User: The target is alkaline-shock protein from Erysipelotrichaceae.

Target sequence: MAQEYIAMNTKEKGLVALSTEVFSSIAAVCVEEDQAVELADKKAFKNAIQSKVVNDRLHIIVNVKVKYNSNVPDVASNLQRKIYENIKHMCDIEPEEIDIRVIGFDFKE

Starting nanobody, numbered sequentially: QVQLQESGGGLVQPGGSLRLSCAASGSIFIPLIMGWYRQPPGKQREWVATIRNDGGTKYADSVKGRFAISRDNAKNTVYLQMNDLKPEDTAVYYCNAISPDSLSWGQGTQVTVSS

Predicted structure:
Amino acid sequence: MAQEYIAMNTKEKGLVALSTEVFSSIAAVCVEEDQAVELADKKAFKNAIQSKVVNDRLHIIVNVKVKYNSNVPDVASNLQRKIYENIKHMCDIEPEEIDIRVIGFDFKE
Amino acid sequence: QVQLQESGGGLVQPGGSLRLSCAASGSIFIPLIMGWYRQPPGKQREWVATIRNDGGTKYADSVKGRFAISRDNAKNTVYLQMNDLKPEDTAVYYCNAISPDSLSWGQGTQVTVSS
């Protein structure tokens, strides 16, 4: 079973750890701010985003719908980069993998 | 649930200084990490500075040497001292706080740097 948290570097003795929910929340904010995507489940972002720690490495899966007529590879890469950078800046943690899964398209103008 | 309130924004001339404050409430535990972010007009929110509960700090390159983040754990408050302000520093400034199981954001405070 995957870990529910990841340890942080600290100057103090002992352990400081972040729950995987923190990383899902960061990813959710990144999607909310991006005009070209939306979470697959807007009411419960926990159903659209999975964060897990395997072998002390953070893995994030984000299920999204992409605006119709968008360049899907570019939209996905940009979102991936934003999530990576925000987690690195907020938590000083480098995700091992951020998997953007396009499960559909938003046809609203 | 941690609630955050920013203050200290305003209008300032280039080269001036401002000190932002962000008070955290609604929890008996201090946040593990607090930070400042900003959203310039018409742009996406960008990272400014982060401070950990052990005092470790990091800064965006664009503000390093001009801005200083600090925190007072007894008051559960984070500060951003902004010196040598430039027009490109104009933005809504947001603080955030990371607890072991949650992320909280403030509502923002406007900083305007113009002559």

All structures and outcomes here are computational predictions, untested by experiment.

Can a nanobody variant with Leu32 to Met and Ser102 to Phe out-bind the starting sequence?

Model: No, it is predicted to fall far short. In the starting design, Leu32 in CDR1 rests against target Val16, and Ser102 in CDR3 grazes target Val22. The variant has no reliably modelled placement, so neither mutation can be singled out.

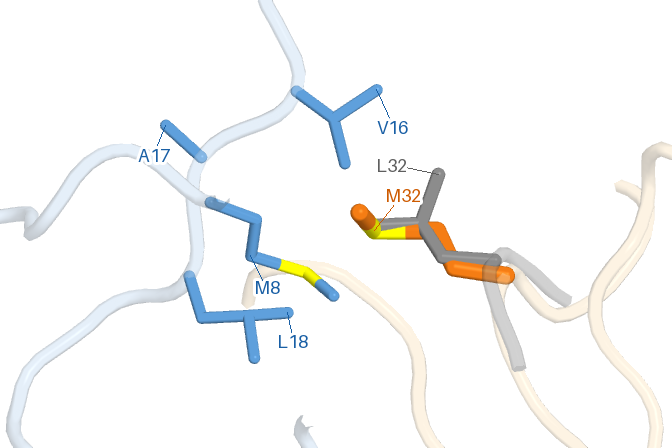
Leu32 to Met near target Val16 and Leu18, with the old side chain gray, the new one orange and target residues blue. In every panel, a dashed line is a polar contact in that particular model; the discussion ignores those that don't recur across predictions.

User: Would Pro100 to Asn be a gain or a loss for binding?

Model: A predicted gain. This CDR3 position keeps its backbone hydrogen bond with target Ser19, and the asparagine adds one to the backbone of target Ala17. Framework Tyr37 also gains a hydrogen bond to target Asn86. Removing proline's rigid ring may help the loop settle against the target strand. This variant becomes the parent sequence.

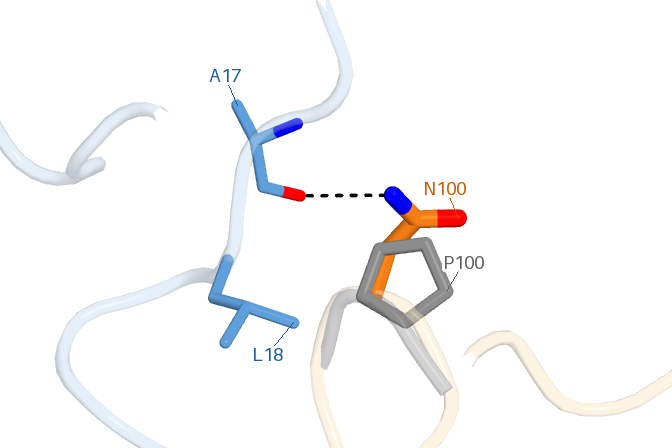
Pro100 to Asn beside target Ala17 and Leu18.

User: Would Ile33 to Asn, Ile98 to Trp and Leu103 to Arg be worth keeping?

Model: No, predicted binding declines sharply, with no dependable pose. In the parent sequence, Ile33 contacts target Met8 and Met90, Ile98 contacts target Val22 and Met90, and Leu103 lies on the target helix at Ser25 and Ile26. Polarity, bulk and charge together probably disrupt this largely hydrophobic fit.

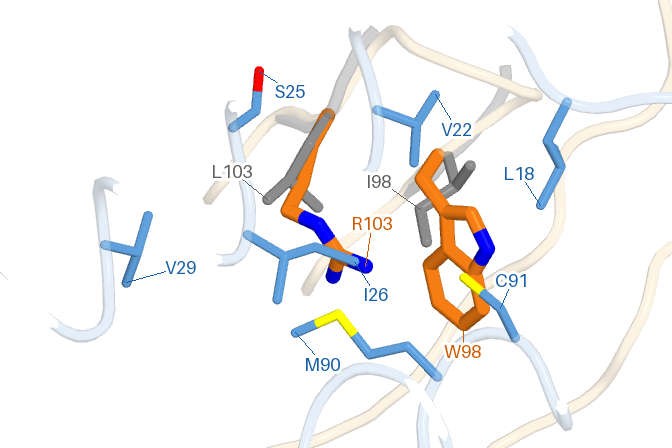
Leu103 to Arg and Ile98 to Trp, overlaid on the parent pose near target Val22, Ile26 and Met90.

User: Can the Arg52 to His variant out-bind the parent sequence?

Model: No, it falls short in the predictions. Arg52 in CDR2 leans on target Met8, whereas histidine only brushes target Met8 and Asp92. Tyr37 also loses its bond to target Asn86. A shorter, mostly neutral side chain may lack the reach and charge this site suits.

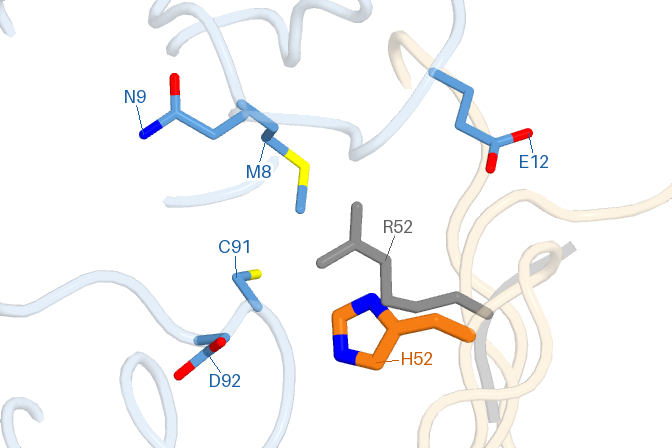
Arg52 to His near target Met8, Asn9 and Asp92.

User: Are Thr50 to Met and Asn100 to Leu a gain or a loss?

Model: A large predicted loss. Thr50 in CDR2 hydrogen-bonds to the backbone of target His89, and Asn100 to that of target Ala17. Neither new side chain can make such bonds, but without a credible model of the complex, the cause stays uncertain.

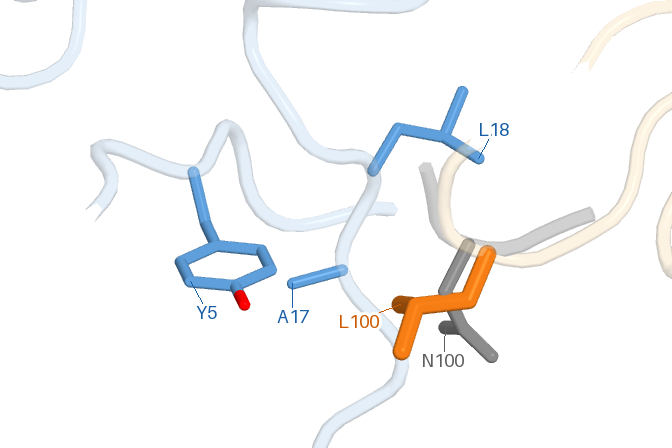
Asn100 to Leu near target Tyr5, Ala17 and Leu18.

User: If Ile33 to Pro, Thr50 to Leu and Asp54 to Thr were adopted, would they be worth keeping?

Model: No, modelled binding drops steeply, and no convincing pose emerges. Asp54 in CDR2 sits against target Glu12, so replacing it removes a like-charge pairing. However, the variant also gives up Thr50's hydroxyl and the isoleucine touching target Met8 and Met90, which may matter more.

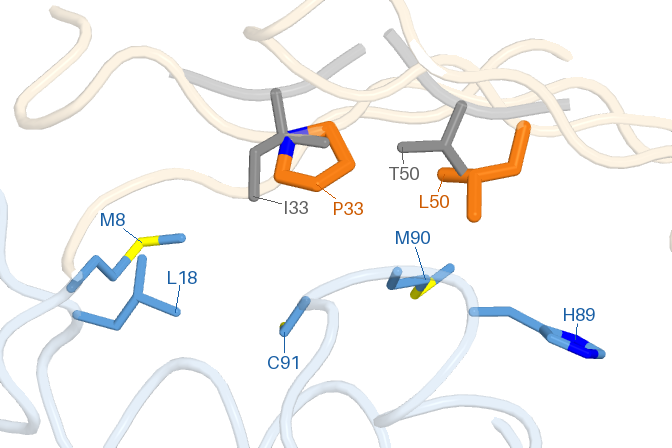
Ile33 to Pro and Thr50 to Leu near target Met8, His89 and Met90.

User: Can Asp54 to Gly with Asn96 to Arg beat the parent sequence?

Model: No, it is predicted to fall far behind, with its placement unresolved. Glycine removes the side chain next to target Glu12, while Asn96 in CDR3 lies at the edge of target Met90. A charge beside that methionine could be costly, though this pair cannot establish it.

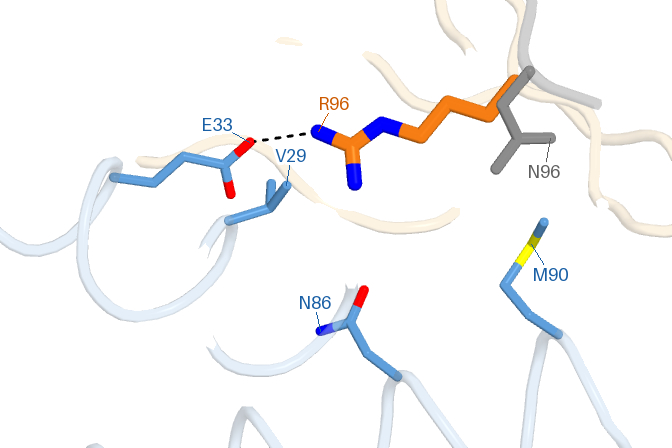
Asn96 to Arg near target Glu33, Asn86 and Met90.

User: Would Ile33 to Ser, Arg52 to His and Ser99 to Asp be a gain or a loss?

Model: A heavy predicted loss, with no trustworthy pose. His52 is already unfavorable alone. Ser33 additionally removes hydrophobic bulk beside target Met8 and Met90, and Asp99 puts a charge where CDR3 skims target Leu18 and Val22. Any of these could contribute.

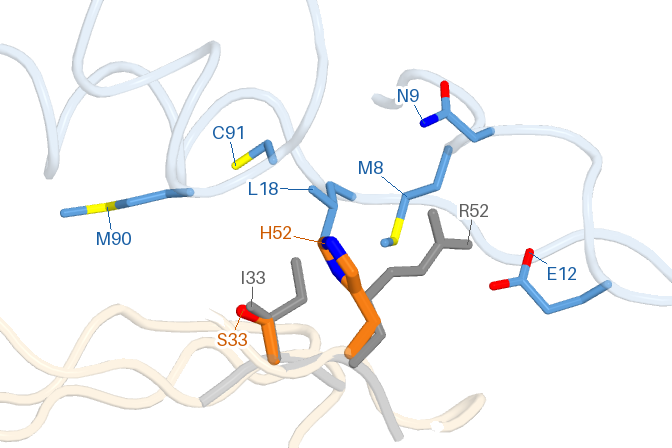
Arg52 to His and Ile33 to Ser, overlaid on the parent pose near target Met8 and Met90.

User: Are Leu32 to Pro and Ile98 to Thr worth keeping?

Model: No, predicted binding declines. Pro32 still touches target Val16. Thr98 trades packing against target Val22 and Met90 for contact with target Leu18 and a hydrogen bond to the Met90 backbone. Elsewhere, Tyr37 and Lys58 lose hydrogen bonds to target Asn86 and Lys88. The new bond apparently does not offset these losses.

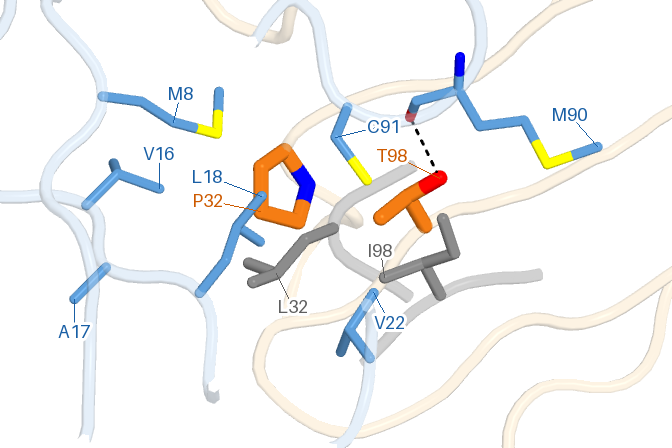
Ile98 to Thr and Leu32 to Pro near target Val16, Leu18, Val22 and Met90.

User: Can a variant with Asp54 to Pro and Asp101 to Ala out-bind the parent sequence?

Model: No, the prediction is a tie. Pro54 leaves target Glu12 and nestles against target Met8, Asn9 and Val16. Position 101 in CDR3 stays marginal, near target Glu21. Hydrogen bonds to target Lys82, Asn86 and Lys88 disappear, perhaps cancelling the added packing.

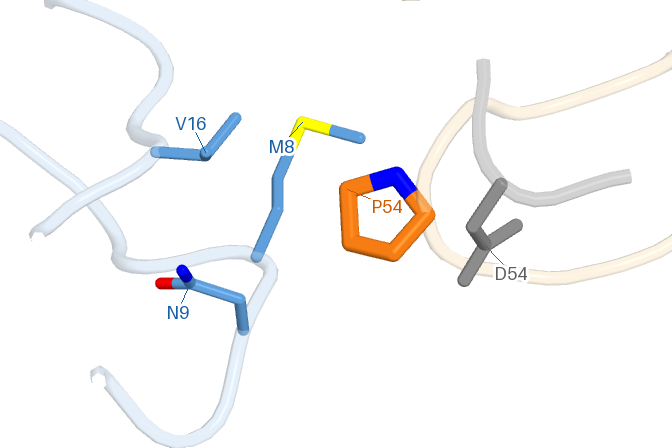
Asp54 to Pro near target Met8, Asn9 and Val16, with the old binder overlaid on the new pose.

User: Would Ser99 to Leu with Asn100 to Val be a gain or a loss?

Model: Neither one, by the predictions. Leu99, like serine, hardly reaches target Leu18 and Val22. Val100 exchanges the bond to target Ala17 for packing against target Tyr5, while keeping the backbone bond with target Ser19. That looks like an even trade.

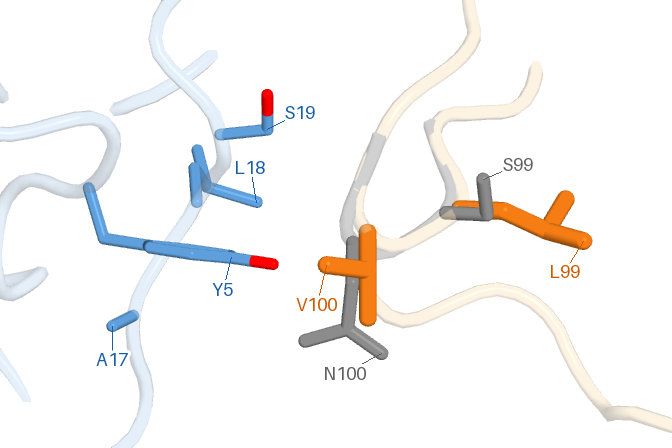
Asn100 to Val and Ser99 to Leu near target Tyr5, Ala17, Leu18 and Ser19.

User: Would Thr50 to Tyr and Ser99 to Gly be worth adopting?

Model: No, computed binding weakens. Tyr50 lies against target His89 and hydrogen-bonds to target Asp92, but loses threonine's bond to the His89 backbone. Gly99 remains peripheral, and bonds to target Lys82 and Asn86 vanish. The large ring may shift the nanobody, or glycine may loosen CDR3.

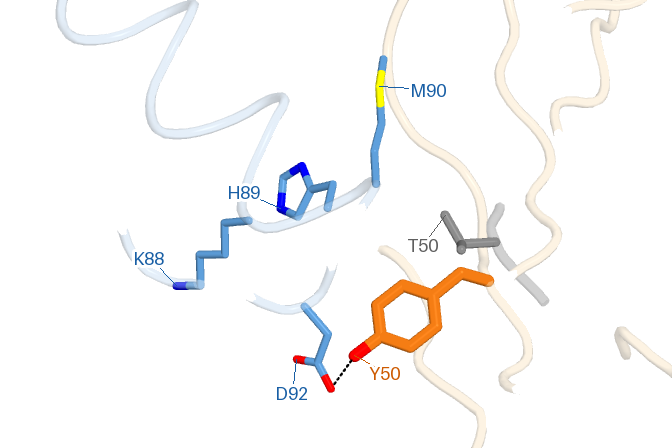
Thr50 to Tyr near target His89, Met90 and Asp92.

User: Can Leu32 to Met alone out-bind the parent sequence?

Model: No, it is predicted to fall short. Methionine keeps the contact with target Val16 and also reaches target Leu18, so the contacts do not explain the decline.

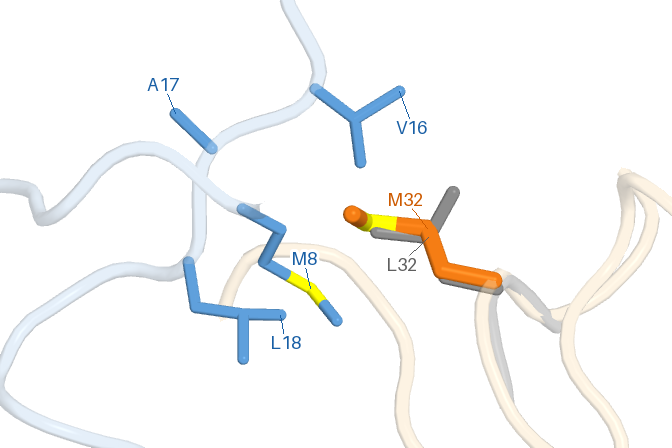
Leu32 to Met near target Met8, Val16 and Leu18.

User: Are Asn96 to Phe and Ser99 to Thr a gain or a loss?

Model: A large predicted gain. Phe96 packs against target Met90, which asparagine only grazed, while Thr99 still has little contact with target Leu18 and Val22. Leu103 also reaches target Met90, and Ile33 meets target Cys91. Aromatic rings pair well with methionine, making a fuller hydrophobic enclosure a plausible explanation, though neither mutation is tested alone. This is the new parent sequence.

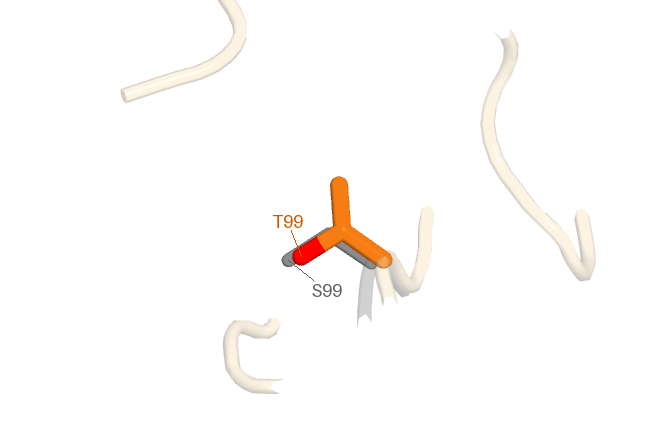
Ser99 to Thr, with no target residue close enough to be drawn.

User: Would Asp54 to Asn and Gly56 to Leu be worth keeping?

Model: Not especially; predicted binding barely changes. Asp54 now hydrogen-bonds to target Thr10, and asparagine loses that contact, suggesting the bond is dispensable. Position 56, also in CDR2, makes no lasting contact as glycine or leucine.

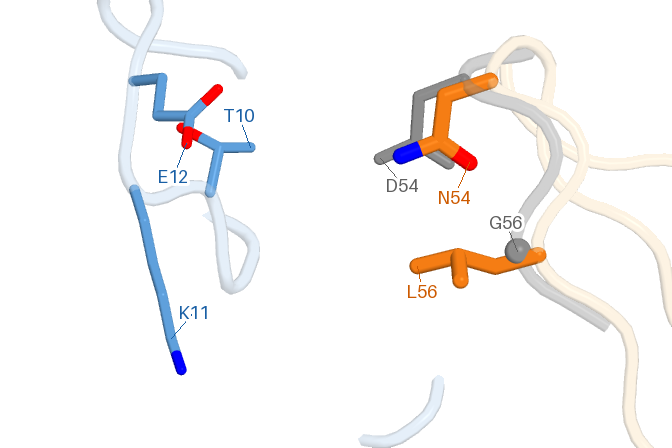
Asp54 to Asn and Gly56 to Leu near target Thr10, Lys11 and Glu12.

User: Can Gly55 to Arg with Asn100 to Val outdo the parent sequence?

Model: No, they are predicted to tie. Neither residue at CDR2 position 55 engages the target consistently. Val100 again swaps the bond to target Ala17 for contact with target Tyr5, preserving the backbone bond with target Ser19.

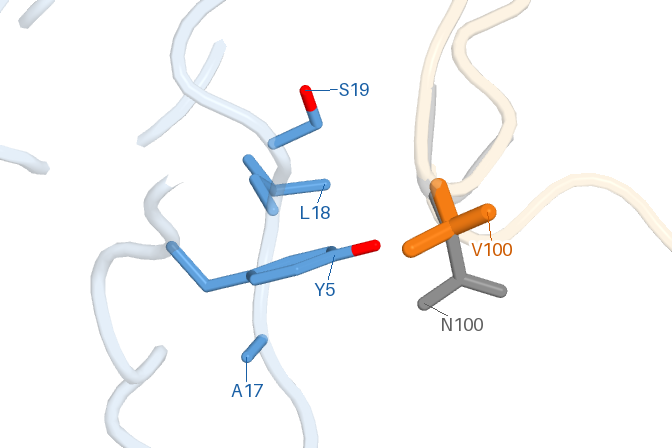
Asn100 to Val near target Tyr5, Ala17 and Ser19.

User: Would Gly56 to Gln be a gain or a loss?

Model: Neither, in the models. Glycine has no persistent contact, and glutamine only skims the target loop from Asn9 to Lys11, probably too lightly to matter.

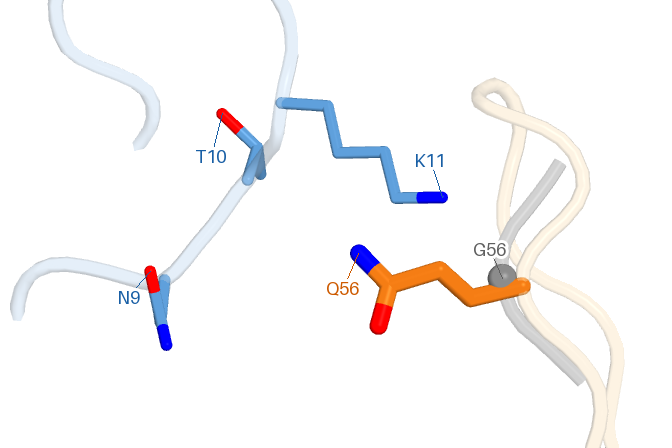
Gly56 to Gln near target Asn9, Thr10 and Lys11.

User: If Arg52 to Lys, Gly56 to Ser and Asn100 to Val were adopted, would they be worth keeping?

Model: Yes, predicted binding improves. Lys52 retains arginine's hydrogen bond to the backbone of target Asn9, and adds packing against target Met8 and a salt bridge with target Asp92. Ser56 makes no steady contact, and Val100 makes its usual exchange of target Ala17 for Tyr5. Since earlier Val100 variants tie, lysine is the likeliest contributor, though it is not isolated. All three mutations enter the parent sequence.

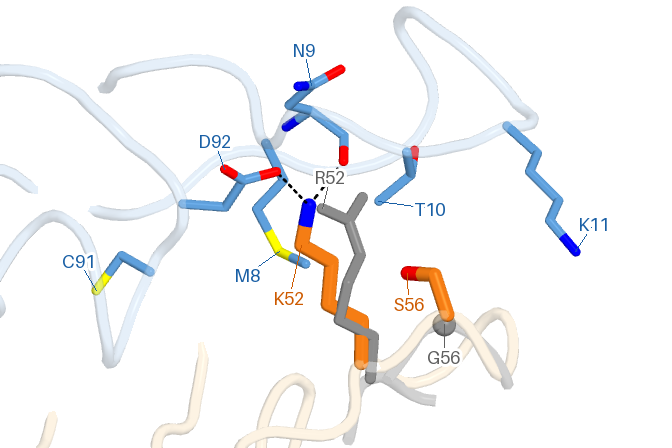
Arg52 to Lys and Gly56 to Ser near target Met8, Asn9 and Asp92.

User: Can the Leu103 to Tyr variant out-bind the parent sequence?

Model: No, its predicted binding is weaker. Tyrosine keeps leucine's contacts with target Ser25, Ile26 and Met90 and adds target Val29. However, Ile98 and Trp105 lose touch with target Met90, and Tyr37 loses its bond to target Asn86. The larger ring probably crowds its neighbors out of place.

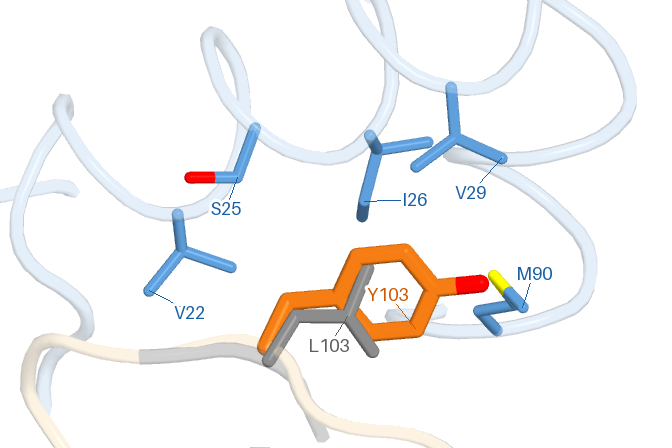
Leu103 to Tyr near target Ser25, Ile26, Val29 and Met90.

User: Which design is best overall, and what does this target want from a binder?

Model: The best carries Arg52 to Lys, Gly56 to Ser, Asn96 to Phe, Ser99 to Thr and Pro100 to Val. It has a confidently modelled interface and is predicted to bind far better than the starting nanobody.

Its sequence is: QVQLQESGGGLVQPGGSLRLSCAASGSIFIPLIMGWYRQPPGKQREWVATIKNDGSTKYADSVKGRFAISRDNAKNTVYLQMNDLKPEDTAVYYCFAITVDSLSWGQGTQVTVSS

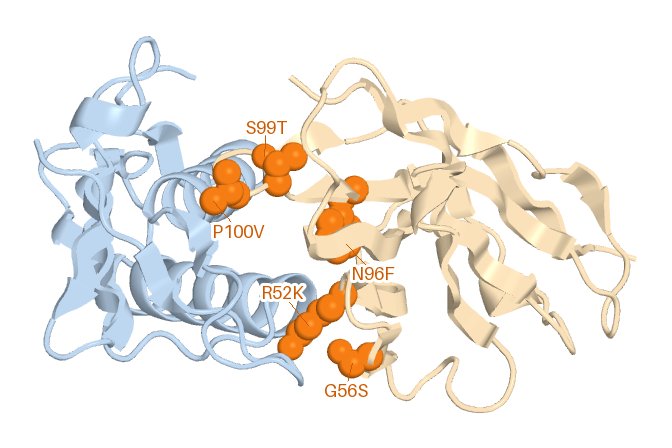
The final complex, with the target pale blue, the nanobody pale orange and side chains that differ from the start as orange spheres.

The predictions favor a snug hydrophobic enclosure of target Met90, built from aliphatic Ile33, Ile98 and Leu103 and aromatic Tyr37, Phe96 and Trp105. Around it, they favor Leu32 against target Val16, a small hydroxyl side chain at 50 for the target His89 backbone, and lysines at 52 and 58 for target Asp92. Framework Arg45 pairs with target Glu33, and Trp47 rests on target His89. Position 100 keeps a backbone bond with target Ser19 and accepts asparagine or valine, while positions 54 to 56 and 101 appear tolerant.

They disfavor Met32, His52 and Tyr103, each tested alone. With less certainty, because those mutations come in combinations, they also disfavor bulk at 50 and polar or charged replacements at 33, 96, 98 and 103. An extra contact seems to be of little value if it disturbs the packing around target Met90.